Design review of an antibody Fv against a Parcubacteria ASCH domain

The target is an ASCH domain-containing protein from the Parcubacteria group.

Target sequence: MNTHTLHLNSSPFNKILDGLKTIESRLNDEKRRGFSVGDQLIFINRENGAEIQSTIIALHHFPSFTNLFFNLPNEKFGGESFEVLLQEINQFYSSEDEKCWGVVGIEFKINSHSI

Starting Fv, numbered sequentially along each chain: VH: QVQLQESGPGLVAPSQSLSITCTVSGFSFTSYNYNWVRQPPGKGLEWLGMIFYYGYLYYNSALKSRLSISKDNSKSQVFLKMNSLHTDDTARYYCARLELPERFYWGQGTTVTVSS VL: DIVLTQSPASLSASVGETVTITCRASGNTLNLIAWYQQKQGKSPQLLVYYADNLEDGVPSRFSGSGSGTQYSLKINSLQPDDFGSYYCQHLSYIMTFGGGTKLEIK

In silico complex, binder last:
């Protein structure tokens, strides 16, 4: 069992805190390829340093963010529509990056009795 | 090989209801999204709706009040029901499996004629 | 729902000609546009996806282009097998088709 950290802007961080978001989407790069179901996942708010402790419960692999957002329930990403999720993620990643690495939906459960 | 086979009534009277069954064979049923598309004779394709593997439903907005899509995982079947039929509902009805947004795997389609 | 307007609705051309079919969307489709070919009595076949990606096994004389609300399918050097109907499609949870373009031999 390993512990991983991911940094988030306040908006996605608050959606996790509020229980609206249970899947985080990323390139399946070298760091994410080290993730395993059962590992601890700590989210850190980039703006204020607040933390959320969680456990990885599933890893959903797809060739692209389009495929990821199409095939998983949109509410698990924080309630935005498929088109909005794509517009937002395309601001951070190029199609070349997607082709190079693929993508992963990291599904997690917030630790209910952790610190 | 995945195969999709539509089975419908052939001929239906106006004001009645249409029921079509899509039977999926050859591999896993429960992991995919399924679509219904129709094509009136000599006309274009019209998407009717989609059922996701997790049960969410999306319908063509213009037809939503008359449409019902459901599935039975134990029988590997997807169902289309359309109420209050008009002669304009005469078309070839296709079932299609969707795994990726760009890839429809089409059935052969079944023709339904709405006529007295 | 996104409305797709295809033009022309019908087109006559000779073998060896080059044709272009257009698809206008009522809103930004984020390049989530596919093109299909349909032969008489057959199911539609995918040609192009995500606006400009050619499906494996489709001849290179087919090409897609466009962005935002304007998209095109170009067919270079028409072959006898290319005559039929063509449709654009928006790839979303509410999927919509263009009205179609019937390509006929002149």
């Amino acid at each position: 069992m390993n512990t991983h950290t991911l940094h988030l802007n306040s908006s996605p961080f608050n959606k996790i805190l509020d229980g609206l978001k249970t899947i985080e989407s990323r390139l399946n790069d070298e760091k994410r390829r080290g993730f395993s179901v059962g590992d601890q996942l700590i989210f850190i708010n980039r703006e204020n340093g607040a933390e959320i402790q969680s456990t990885i419960i599933a890893l959903h692999h797809f060739p692209s963010f389009t495929n990821l957002f199409f095939n998983l329930p949109n509410e698990k990403f924080g309630g935005e529509s498929f088109e909005v999720l794509l517009q937002e993620i395309n601001q951070f990643y190029s199609s070349e990056d997607e082709k190079c690495w693929g993508v992963v939906g990291i599904e997690f459960k917030i630790n209910s009795h952790s610190i | 090989q995945v195969q999709l086979q539509e089975s419908g009534p052939g001929l239906v009277a106006p004001s009645q209801s249409l029921s079509i069954t899509c039977t999926v064979s050859g591999f896993s049923f429960t992991s995919y999204n399924y679509n219904w598309v129709r094509q009136p004779p000599g006309k274009g394709l019209e998407w009717l709706g989609m059922i996701f593997y997790y049960g969410y439903l999306y319908y063509n907005s213009a037809l939503k009040s008359r449409l019902s899509i459901s599935k039975d995982n134990s029988k590997s079947q997807v169902f289309l029901k359309m109420n209050s039929l008009h002669t304009d509902d005469t078309a070839r009805y296709y079932c299609a499996r969707l795994e990726l947004p760009e890839r429809f795997y089409w059935g052969q389609g079944t023709t339904v004629t709405v006529s007295s | 729902d996104i409305v797709l307007t295809q033009s022309p609705a019908s087109l006559s051309a000779s073998v060896g000609e080059t044709v272009t079919i257009t698809c206008r969307a009522s809103g930004n489709t984020l390049n989530l546009i596919a093109w299909y070919q349909q032969k008489q009595g057959k199911s539609p076949q995918l040609l192009v996806y995500y606006a400009d990606n050619l499906e494996d096994g489709v001849p290179s004389r087919f090409s897609g282009s466009g962005s935002g609300t304007q998209y095109s399918l170009k067919i270079n050097s028409l072959q006898p097998d290319d005559f039929g109907s063509y449709y654009c499609q928006h790839l979303s949870y509410i999927m919509t088709f263009g009205g179609g373009t019937k390509l006929e031999i002149k």

Nothing was measured in the lab, and every structure and outcome here is a computed prediction.

The first candidate was VL L91E, at a CDR-L3 leucine that grazed target Phe82. Its predicted interaction with the target was weaker than that of the starting design, which remained the current lead. No reliable pose emerged, but a carboxylate was plausibly unwelcome so near an aromatic surface.

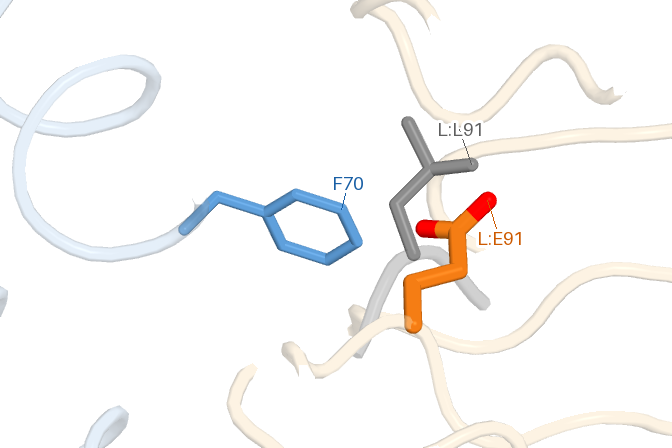
VL L91E near target Phe70, with the old side chain gray, the new one orange and target residues blue. The close-ups each come from a single predicted structure, whose polar contacts are dashed; the description keeps to bonds found in a majority of the models.

VL Y93K replaced a CDR-L3 tyrosine that lay against target Phe70, Asn74 and Phe82 and hydrogen-bonded to Asn74 and the backbone of Phe69 and Phe70. This candidate was modelled as an improved binder and became the current lead. Lysine kept those hydrogen bonds and the Phe70 contact, and added a bond to the target's Leu72 backbone. Its ammonium group probably suited the carbonyls exposed where the helix gave way to a loop.

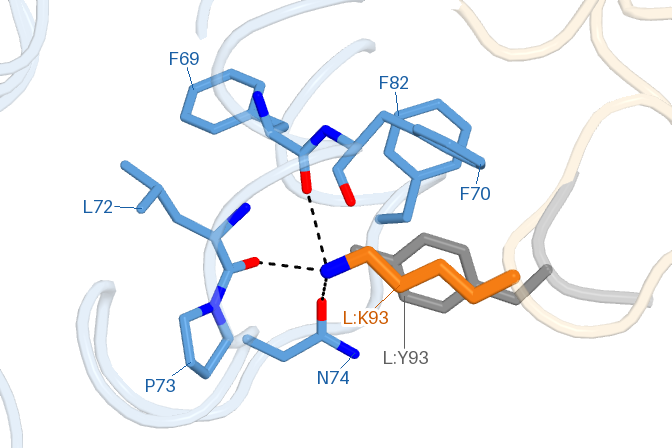
VL Y93K with target Phe69, Phe70, Leu72, Pro73, Asn74 and Phe82.

VL S92A removed a hydroxyl that hydrogen-bonded to target Glu83. The computed interface bound about as well as before, and serine was retained. Alanine only skimmed target Phe70, Phe82 and Glu83, suggesting that the hydrogen bond contributed little.

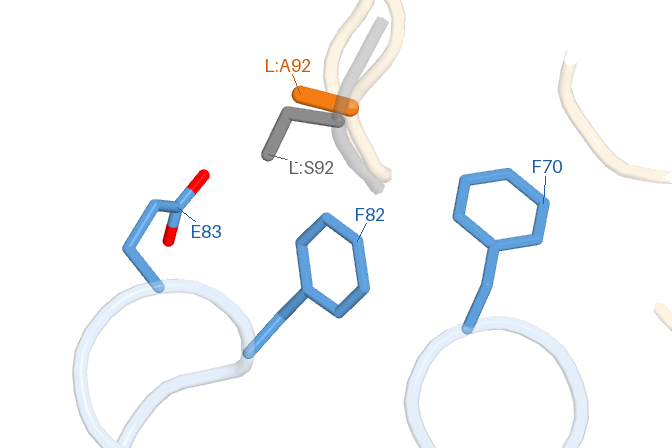
VL S92A with target Phe70, Phe82 and Glu83.

VL S92Y put an aromatic ring in place of the same Glu83-bonded serine. Predicted binding fell sharply relative to the current lead. The complex could not be placed with confidence. Since alanine had been tolerated, excess bulk was the likely problem.

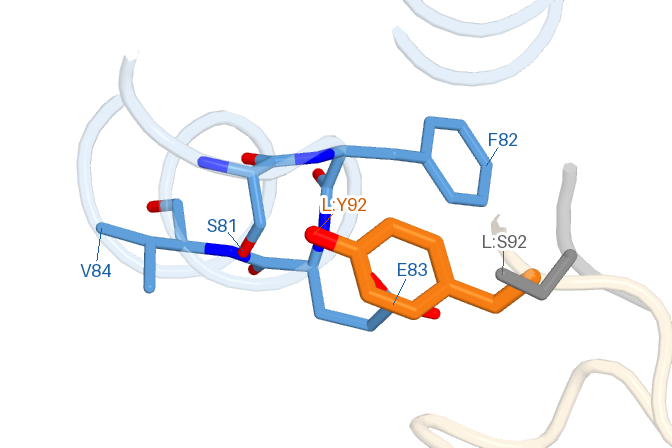
VL S92Y laid onto the earlier design's pose, with target Ser81, Phe82, Glu83 and Val84.

VH F52L/Y53E changed two CDR-H2 residues, of which Phe52 rested on target Phe70 and Tyr53 on target Asn71. The target was expected to find this an essentially unchanged partner, and the pair was not adopted. Leu52 brushed Phe70 and Asn71, while Glu53 made no lasting contact. VH Tyr56 lost target Glu75 and VH Pro101 lost Phe70, but VH Leu100 reached target Pro63 and VL Leu91 reached Phe70. These shifts may have cancelled out.

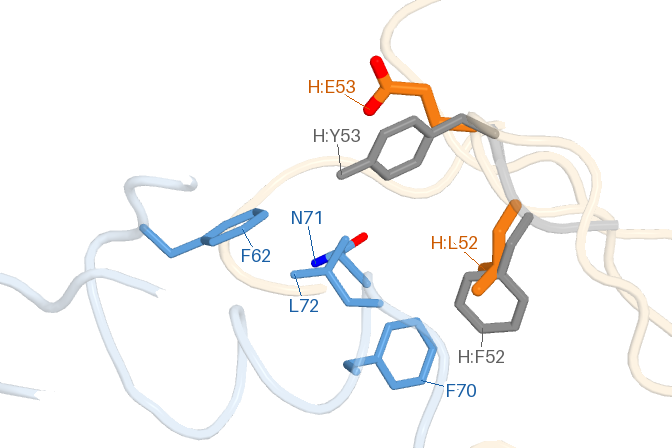
VH F52L/Y53E with target Phe62, Phe70, Asn71 and Leu72.

The next candidate combined VH E99N, at a glutamate in slight contact with target Asn67 and Asn71, and VL L30Q, at a leucine lying against target Glu83 and Gln87. Its predicted interaction roughly matched that of the current lead, which stayed in place. The VH Asn99 backbone bonded to Asn71 and VL His90 bonded to Glu83, while VL Gln30 touched the leucine's former partners only lightly. Polar gains possibly offset the looser packing.

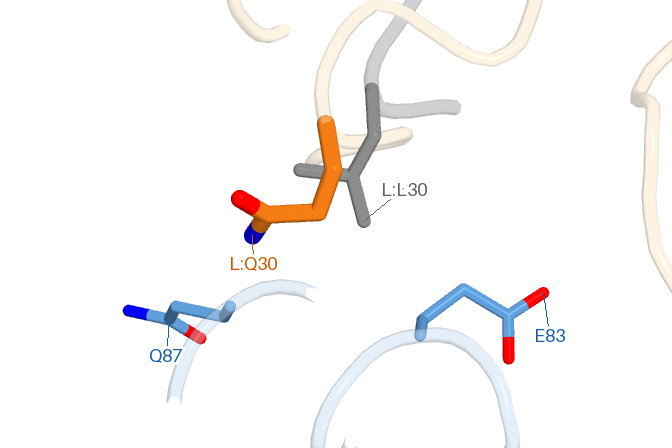
VL L30Q with target Glu83 and Gln87.

VH L98R altered a CDR-H3 leucine that sat against target Phe70. It behaved in the model as a compromised binder and was dropped. Arginine still reached Phe70, but VH Phe52 and VL Met95 lost their hold on that ring, and VL Leu32 lost target Phe82. The long, charged side chain apparently disturbed the surrounding hydrophobic cluster.

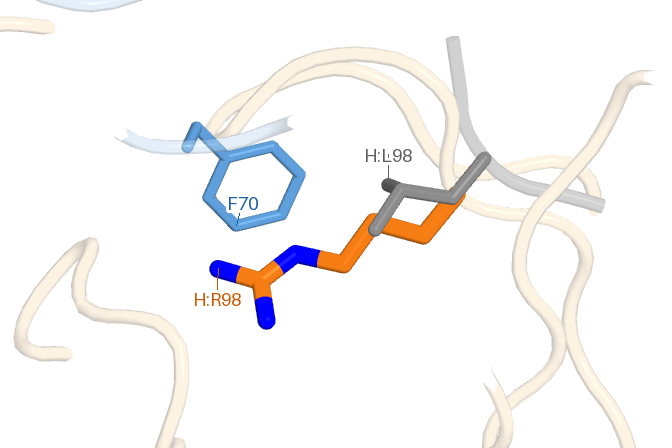
VH L98R with target Phe70.

VH Y53S/Y56A trimmed two CDR-H2 tyrosines. Tyr53 lay against target Asn71, while Tyr56 covered target Pro73 and Glu75 and hydrogen-bonded to the latter. The resulting interface was predicted to bind better, and this candidate became the current lead. Neither small residue kept a steady contact with the target, so the contacts did not explain the gain, and neither substitution could be credited alone.

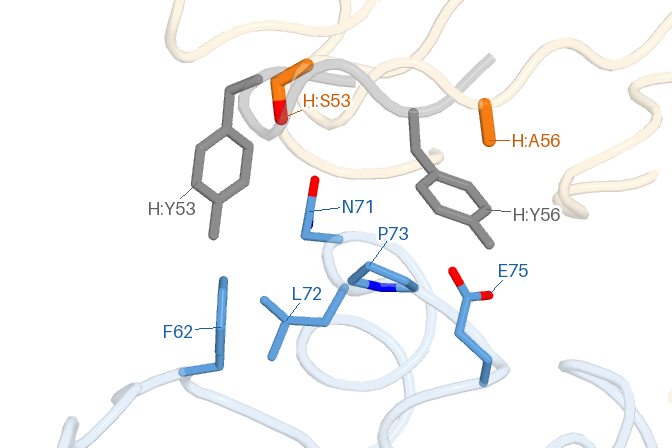
VH Y53S/Y56A with target Phe62, Asn71, Leu72, Pro73 and Glu75.

VH N33V replaced a CDR-H1 asparagine that hydrogen-bonded to target Asn71. Modelled binding moved downward, so asparagine stayed. Valine leaned on target Phe70 instead. VL Leu32 shifted from target Phe82 to Glu83, and VH Leu100 and VL Tyr50 picked up target Thr66. The new contacts seemingly could not make up for the lost amide pairing with Asn71.

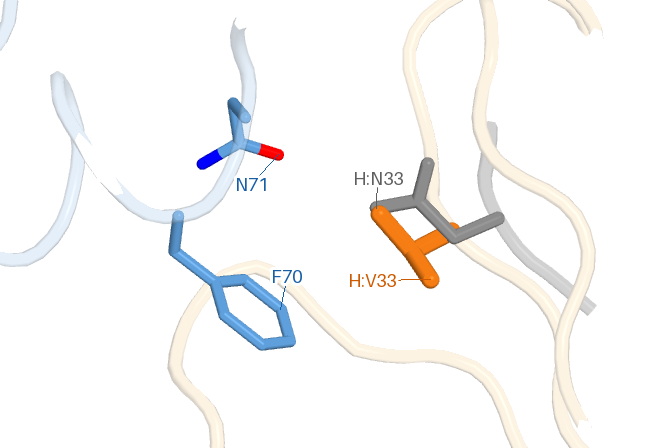
VH N33V with target Phe70 and Asn71.

VH Y54M exchanged a tyrosine that spanned target Asn71, Leu72 and Pro73. The prediction made this a looser partner for the target, and it was set aside. Methionine found no stable contact. A flat, rigid ring probably fitted this proline-containing stretch better than a flexible chain did.

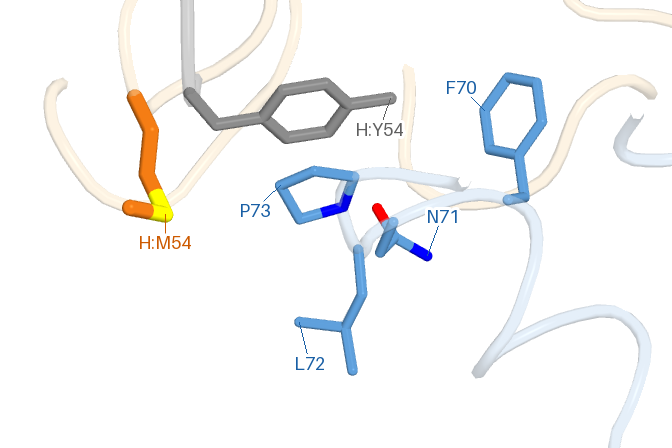
VH Y54M with target Phe70, Asn71, Leu72 and Pro73.

VH F52R/Y58F changed the phenylalanine resting on target Phe70 and a tyrosine that grazed target Asn74. The computed interaction was far weaker than that of the current lead, and neither substitution was kept. There was no trustworthy pose to inspect. A charge beside Phe70 was a plausible cause, although this candidate could not separate it from the loss of the Tyr58 hydroxyl.

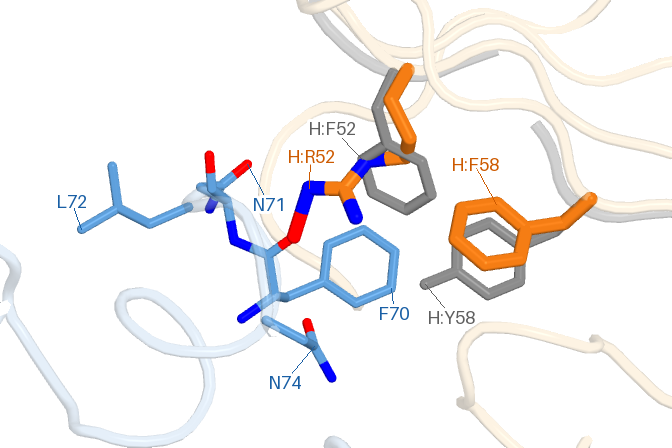
VH F52R/Y58F with target Phe70, Asn71, Leu72 and Asn74.

VH M50K replaced a CDR-H2 methionine nestled against target Phe70. It was predicted to be a severely compromised binder and went no further. Lysine made only marginal contact with the ring. The two side chains are similar in length, so the likely cost lay in bringing a charge into a nonpolar site.

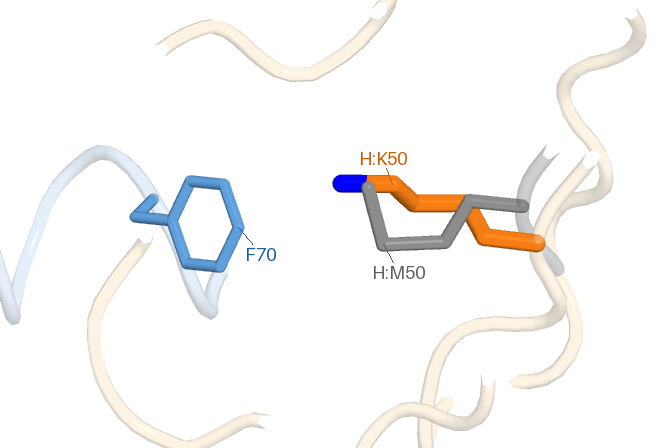
VH M50K with target Phe70.

VL Y50V shortened a CDR-L2 tyrosine that, in the current lead, only brushed target Thr66 and Asn67. The modelled interface bound about the same, and tyrosine was retained. Valine had no persistent contact. VL Leu30 gained target Leu86 and VL Leu32 gained Thr66, while the VH Glu99 backbone lost a bond to Asn71. The ring appeared dispensable in this background.

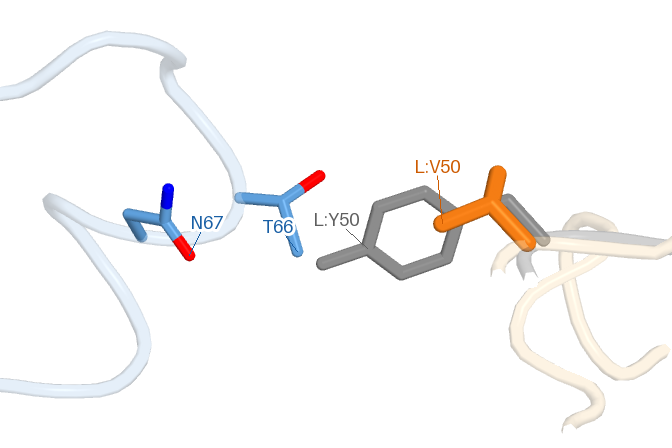
VL Y50V with target Thr66 and Asn67.

VH P101L replaced a CDR-H3 proline that lay against target Phe70. Predicted binding rose, making this candidate the current lead. Leucine contacted both Phe70 and Phe82, and its backbone hydrogen-bonded to target Asn67. VL Tyr50 also bonded to Asn67 and VL Leu30 reached target Leu86, though the VH Glu99 backbone bond to Asn71 was lost. Leucine probably helped both by extending across the two rings and by supplying the backbone NH that proline lacks.

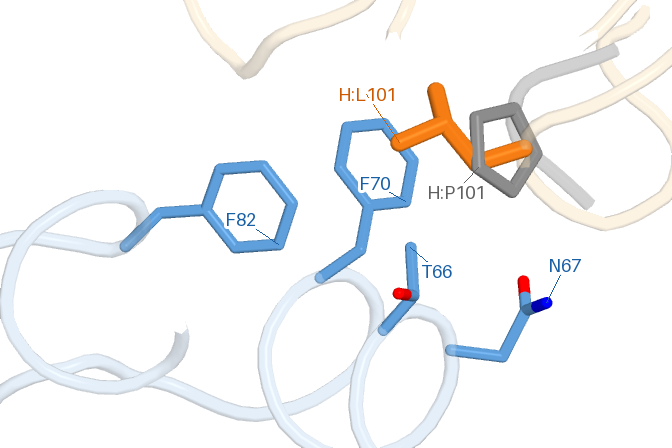
VH P101L with target Thr66, Asn67, Phe70 and Phe82.

VH F52K substituted the phenylalanine on target Phe70, this time alone. The target was expected to find it a far looser partner, and the current lead stood. Lys52 bonded to the Phe70 backbone instead of covering the ring, while VL Lys93 lost its packing against Phe70 and its bonds to the target's Phe69 and Leu72 backbone. The two lysines may have competed for the same helix end. Together with the leucine and arginine candidates, this suggested that position 52 needed a hydrophobic residue.

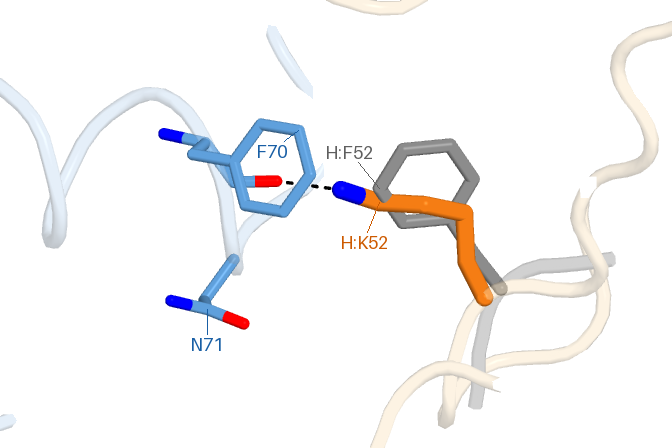
VH F52K with target Phe70 and Asn71.

The best design overall carried VL Y93K and VH Y53S/Y56A/P101L. It was predicted to bind far better than the starting Fv, with a confidently modelled interface.

Final sequence: VH: QVQLQESGPGLVAPSQSLSITCTVSGFSFTSYNYNWVRQPPGKGLEWLGMIFSYGALYYNSALKSRLSISKDNSKSQVFLKMNSLHTDDTARYYCARLELLERFYWGQGTTVTVSS VL: DIVLTQSPASLSASVGETVTITCRASGNTLNLIAWYQQKQGKSPQLLVYYADNLEDGVPSRFSGSGSGTQYSLKINSLQPDDFGSYYCQHLSKIMTFGGGTKLEIK

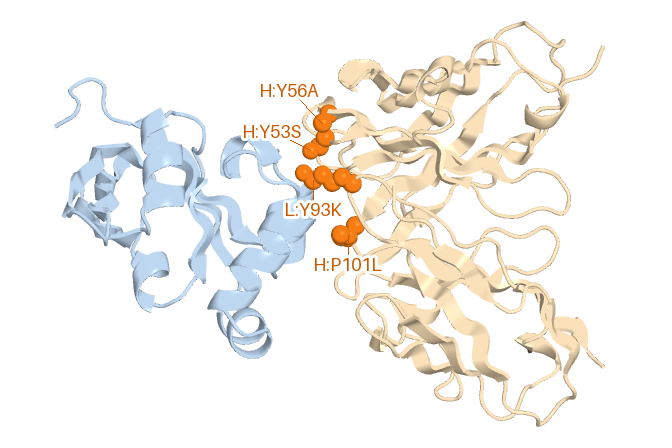
The final complex, with the target pale blue, the binder pale orange and side chains that differ from the start as orange spheres.

The predictions favored a hydrophobic enclosure for target Phe70, built from VH Met50, Phe52, Leu98 and Leu101, with Leu101 and VL Leu32 also covering target Phe82. Around this core they favored specific polar partners: VL Lys93 for target Asn74 and the backbone of Phe69, Phe70 and Leu72, VH Asn33 for Asn71, and the VH Leu101 backbone for Asn67. They also preferred an aromatic ring at VH 54, against target Leu72 and Pro73, and a small residue at VL 92. Serine and alanine at VH 53 and 56 were favored as a pair, while VL 50 tolerated valine in the one background tested.

The changes to avoid, by these predictions, were positive charge at VH 50, 52 or 98, glutamate at VL 91, bulk at VL 92, and loss of the VH Asn33 amide or the VH Tyr54 ring. Lysine was favored near Phe70 only at VL 93, where it could reach several backbone carbonyls while leaving the hydrophobic enclosure intact.